Mutating a nanobody against DinB

The target is damage-inducible protein DinB from Gammaproteobacteria: MLAALFEFKAKSNREILSDLAKSGLDASHPDGLTAIRTMNHTHVVDQIFRAHLTGTTHRYAAANTPETPALADLATHISELDAWYIEYAASLTAAQLQEQIVFTFTDGKPGRMSREEMLLHVITHGAYHRGAVGLILFRQGTTPPAETFTRYLHEAEPARRQ

The starting binder is a nanobody (VHH): QVQLQESGGGLVQAGGSLRLSCAASGSISSDDIMGWYRQAPGKQRELVAVIVNKQIAYADSVKGRFTISRDNAKNTVYLQMDSLRPEDTAVYYCNALRLEWSILEYWGQGTQVTVSS

Residues are numbered sequentially along each chain, not by an antibody scheme. All structures and binding effects here are computed, not measured.

On the target, the site includes a loop and helix spanning Ala27 to His41, a loop around Pro66, and a helical patch bearing His121, His125, Tyr128 and His129. The binder's CDR2 lies across target Pro30, Leu33 and Pro66, while CDR1 meets Thr34 and Arg37. CDR3 uses its backbone to hydrogen-bond to target histidines and Tyr128. Each candidate is built from and compared with the reference, the best design so far.

1. Do I33W, L99Q and S102T damage the interface? Result: Yes, predicted binding suffers greatly. In the reference, binder Ile33 rests against target Thr34 and Arg37, Leu99 against target Arg37, Thr38 and His41, and Ser102 against target Tyr128. The candidate cannot be placed reliably. Bulky tryptophan or polar glutamine may disturb the packing around Arg37, but no mutation can be singled out.

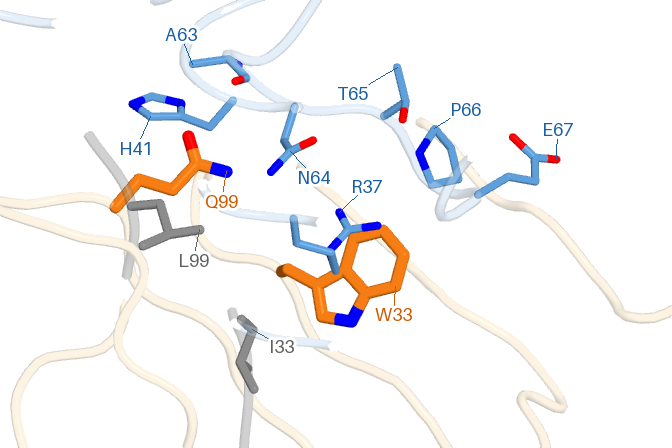
L99Q and I33W near target Arg37, His41 and Pro66, with old side chains gray, new ones orange and target residues blue. In every panel, a dashed line is a polar contact in that particular model; the text counts only contacts that most of the models share.

2. Would I regret ordering I33D with I103L? Result: Probably; predicted binding gets much worse. No dependable binding geometry emerges. Aspartate puts a charge where binder Ile33 offers nonpolar packing, and leucine reshapes position 103, which sits against target Tyr128 and His129. Either could be responsible.

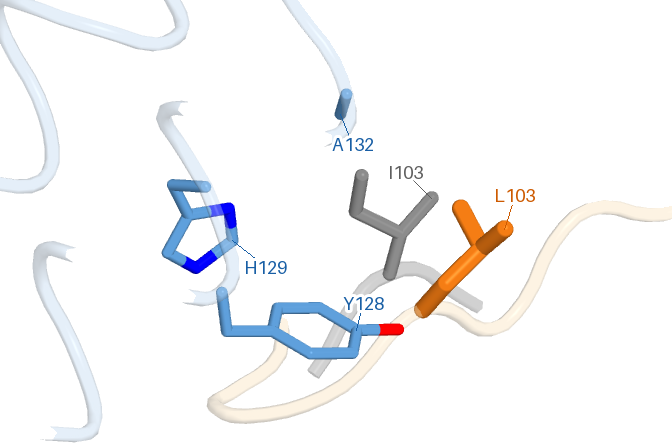
I103L, overlaid on the earlier pose, beside target Tyr128, His129 and Ala132.

3. How does the N53H, A59L, E100T candidate bind compared with the reference? Result: It is predicted to bind much more tightly, and becomes the reference. Binder His53 still contacts target Pro66 but loses asparagine's hydrogen bond, and Leu59 only grazes target His29 and Pro30. Binder Thr100 keeps backbone bonds to target His41 and His129, though not His125. Elsewhere, binder Leu47 gains contact with target Asp31, and binder Val50 with target Leu33. Closer seating there may explain the gain, which belongs to the three mutations jointly.

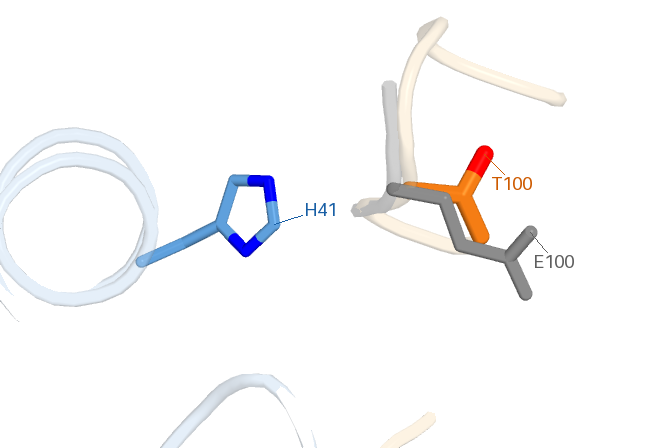
E100T beside target His41.

4. Do L59S and L99R harm the interface? Result: Yes, binding likely suffers badly. Binder Leu99 lies against target Arg37 and Thr38, whereas arginine bonds to the backbone of target Ala61 and Thr106. Binder Ser59 makes no lasting contact. The nanobody moves, losing packing at target Asp31, Leu33 and Arg37, perhaps because a positive charge sits poorly beside Arg37.

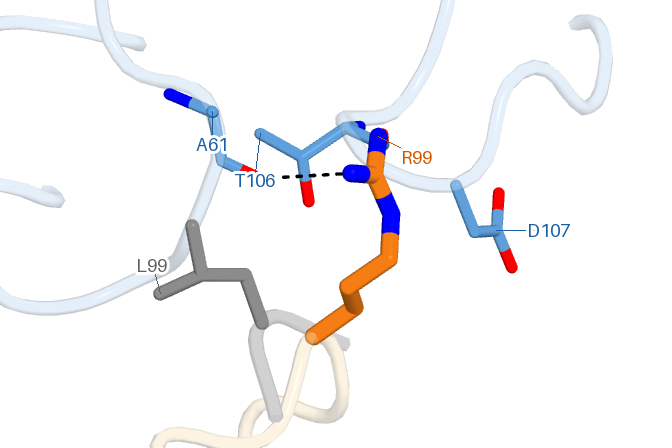
L99R near target Ala61, Thr106 and Asp107, with the old binder overlaid on the new pose.

5. Is W101N something I'd regret ordering? Result: Not really; predicted binding is about unchanged, and the reference stays. Binder Trp101 contacts target Phe49, while asparagine touches and hydrogen-bonds to target His125. The polar contact may offset the lost aromatic one.

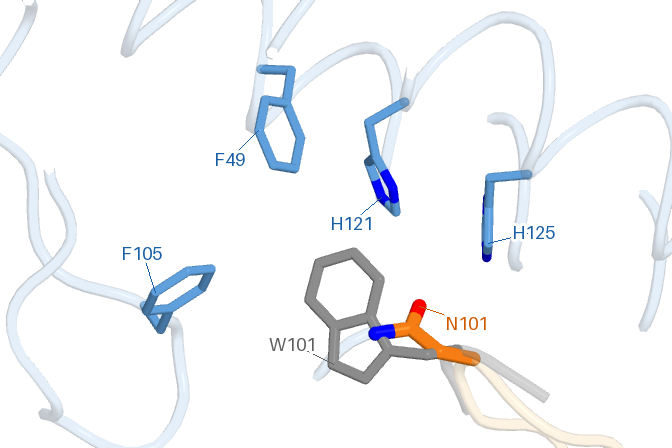
W101N among target Phe49, Phe105, His121 and His125.

6. How does the Y58F, L59S candidate compare with the reference? Result: It is predicted to bind more weakly. Both positions only skim the region around target Pro30, before and after, so their own contacts explain little. The cost may be indirect: binder Leu47 leaves target Asp31 and binder Ser102 loses its packing against target Tyr128, although binder Gln55 gains a bond to target Ala27.

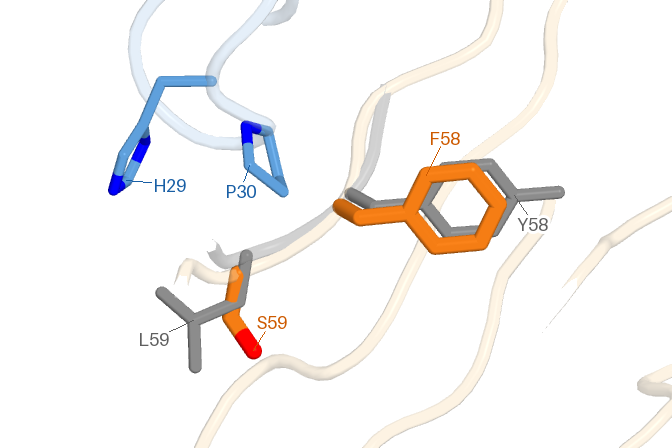
Y58F and L59S beside target His29 and Pro30.

7. Do A57Y, L59F and I103G damage the interface? Result: Yes, predicted binding suffers severely. Binder Ala57 normally nestles among target Ser28, His29, Pro30 and Leu33, with Leu59 at the edge, and aromatic rings may crowd that spot. Glycine removes the Ile103 side chain that meets target Tyr128, His129 and Ala132. With no reliable model of the complex, these causes remain inferences.

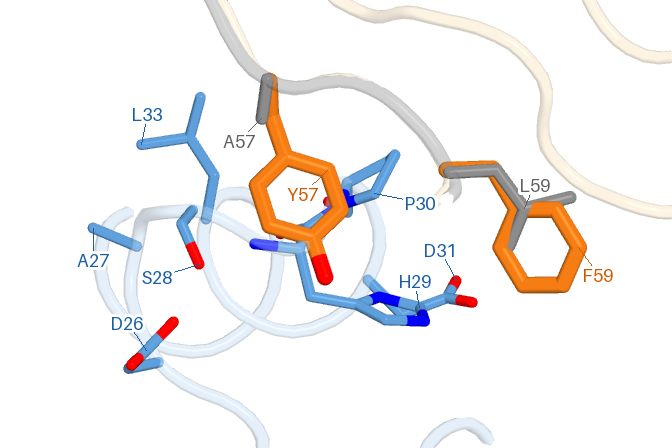
A57Y and L59F, overlaid on the earlier pose, near target Ser28, His29, Pro30 and Leu33.

8. Would I regret ordering Q55S with A57L? Result: Probably; binding is expected to get far worse. Binder Ser55 trades glutamine's packing against target Leu33 for a hydrogen bond to target Thr68. Leu57 keeps alanine's partners, but binder Ile33, Leu47 and Val50 lose contact with target Thr34, Asp31 and Pro30, respectively. Leucine may wedge the surfaces apart, and a new salt bridge from binder Lys54 to target Glu67 does not compensate.

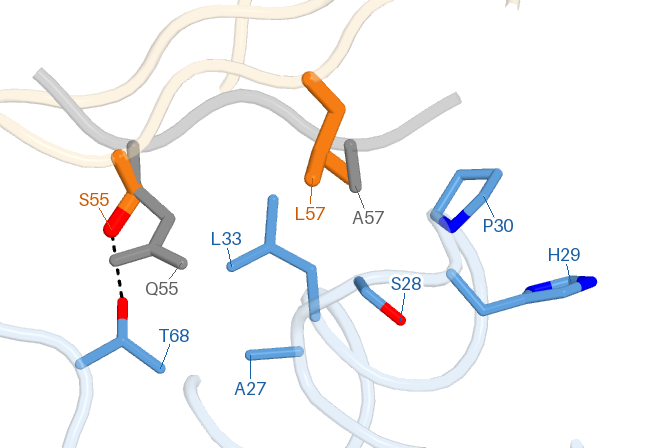
A57L and Q55S near target Ser28, Pro30, Leu33 and Thr68.

9. How does S102G bind compared with the reference? Result: It is predicted to bind more tightly, and becomes the reference. Serine leans on target Tyr128, whereas glycine only brushes Tyr128 and His129. Binder Leu99 loses contact with target Arg37, but Thr100 gains a backbone bond to target His125. Glycine's flexibility may let CDR3 settle against the histidines.

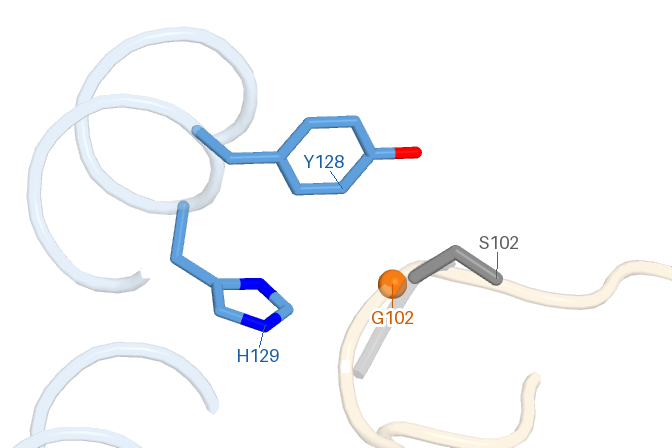
S102G beside target Tyr128 and His129.

10. Do V50I and A57L hurt the interface? Result: Yes, binding likely suffers. Both side chains grow, yet both lose target Leu33, and Leu57 also loses target His29. Binder Gln55 slips off Leu33 too, and binder Ile33 off target Thr34. This suggests a close fit with little room for extra bulk.

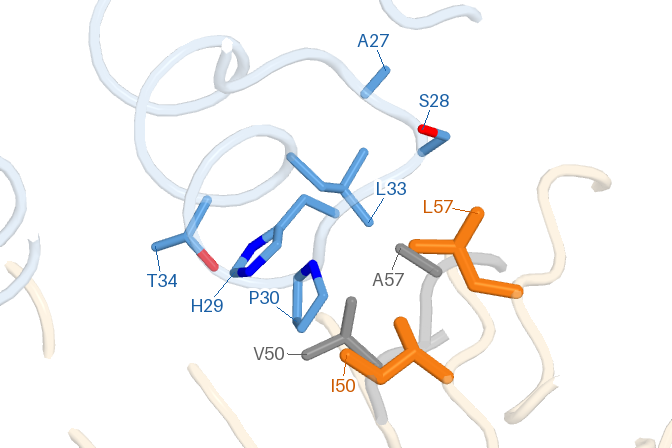
A57L and V50I near target Ser28, His29, Pro30 and Leu33.

11. Would I regret ordering I33L, Q55T and L59K together? Result: Probably; predicted binding gets much worse. Binder position 33 still meets target Thr34, and Thr55 preserves glutamine's contacts with target Leu33 and Thr68. Lys59 loses leucine's light touch on target His29 and Pro30. Such small contact changes do not explain so large a drop.

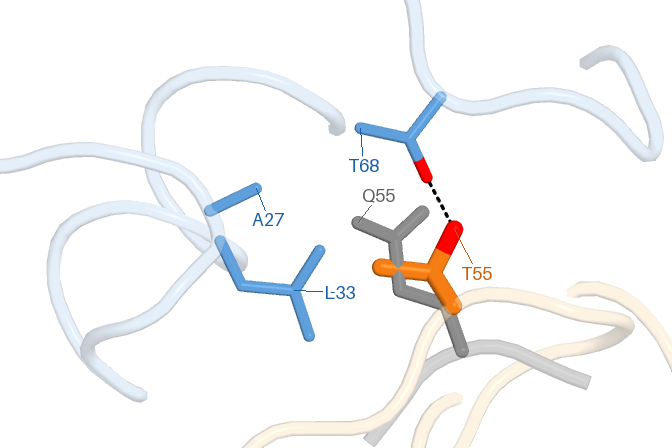
Q55T near target Ala27, Leu33 and Thr68.

12. How does G102A compare with the reference? Result: It is expected to bind more weakly. Like glycine, alanine hardly reaches target Tyr128. However, binder Thr100 loses its backbone bond to target His125, and binder Gln55 its bond to target Thr68. Together with the serine comparison, this suggests that even a small side chain restricts a useful loop shape.

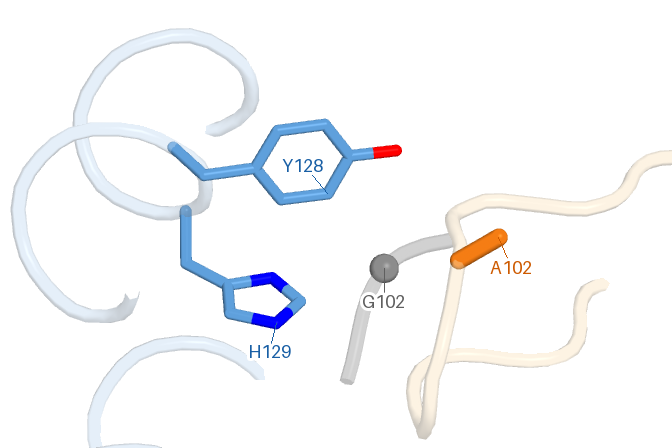
G102A beside target Tyr128 and His129.

13. Does I56F damage the interface? Result: No, binding likely holds, and the reference stays. Binder Ile56 grazes target Ala27, and phenylalanine adds only a glancing contact with target Leu33. The position seems peripheral enough to tolerate a ring.

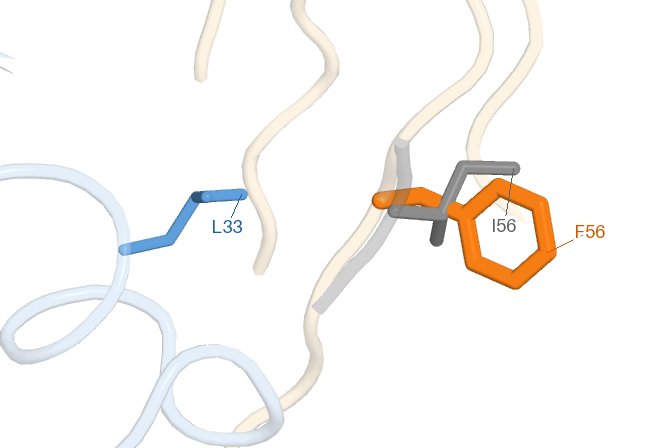
I56F beside target Leu33.

14. Would I regret ordering I56M with W101N? Result: No, predicted binding improves, and this becomes the reference. Binder Met56 brushes target Leu33 instead of Ala27. Asn101 rests against target His121, replacing tryptophan's faint contacts along that helix, and binder Asp31 gains a salt bridge to target Arg37. A compact polar residue may suit the histidine-rich patch, but W101N alone is neutral in candidate 5, so Met56 or the Gly102 background may matter.

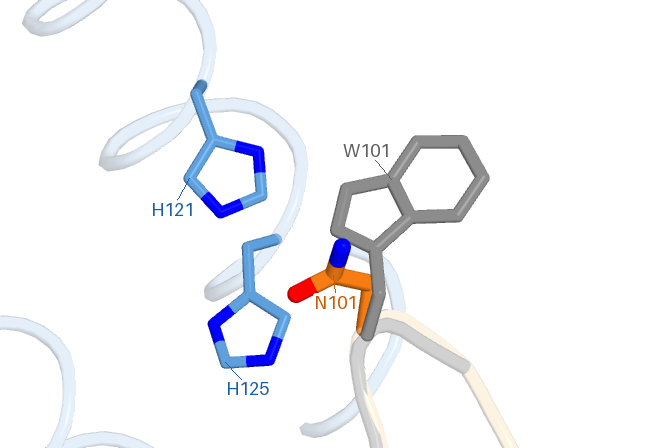
W101N beside target His121 and His125.

15. How does the V50F, A57G, T100I candidate bind compared with the reference? Result: It is predicted to bind far more weakly. Binder Phe50 adds contact with target Ser28, but Gly57 gives up alanine's packing, and Ile100 lacks threonine's backbone bonds to target His41, His125 and His129. The nanobody shifts, breaking the backbone bond between binder Tyr58 and target Ser28. Redistributing bulk may unseat both loops.

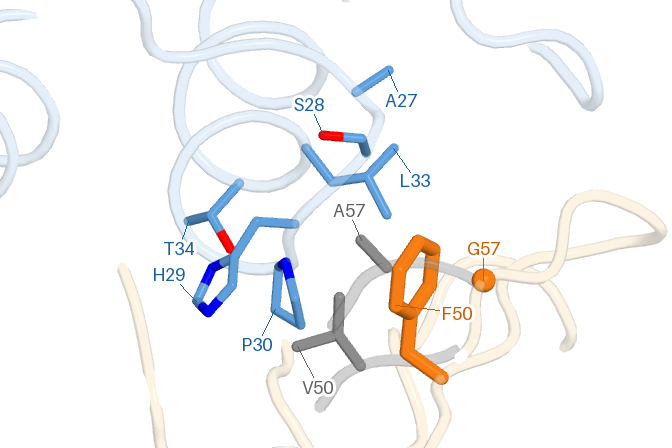
V50F and A57G near target Ser28, His29, Pro30 and Leu33.

The best design is candidate 14, which carries N53H, I56M, A59L, E100T, W101N and S102G. Its interface is modelled with confidence, and it is predicted to bind far better than the start.

Its sequence is: QVQLQESGGGLVQAGGSLRLSCAASGSISSDDIMGWYRQAPGKQRELVAVIVHKQMAYLDSVKGRFTISRDNAKNTVYLQMDSLRPEDTAVYYCNALRLTNGILEYWGQGTQVTVSS

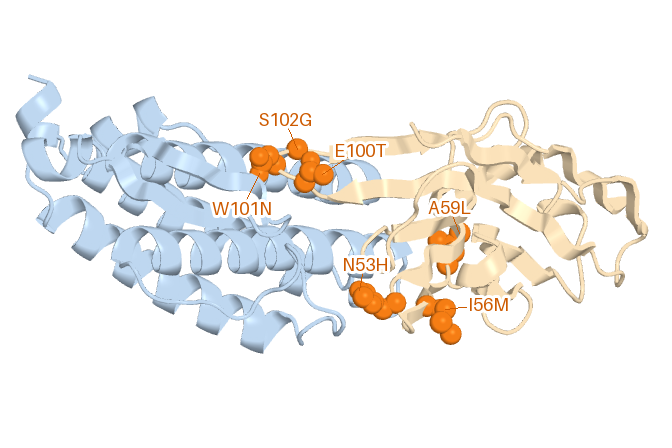
The final complex, with the target pale blue, the binder pale orange and side chains that differ from the start as orange spheres.

Around target Pro30 and Leu33, the predictions favor a close nonpolar fit from binder Leu47, Val50, Val52 and a small Ala57, flanked by hydrogen-bonding Gln55 and nonpolar Leu59. Along target Thr34 to His41, they favor aliphatic Ile33 and Leu99, with binder Asp31 pairing with target Arg37. At the histidine-rich patch, they favor backbone bonds from binder Thr100 and Ile103, hydrophobic packing by Ile103, and glycine at 102; position 101 needs no aromatic ring. The clearest thing to avoid is a side chain at 102. Extra bulk at 50 or 57 and polar or charged residues at 33, 59 or 99 also look unfavorable, though that evidence comes only from combined mutations.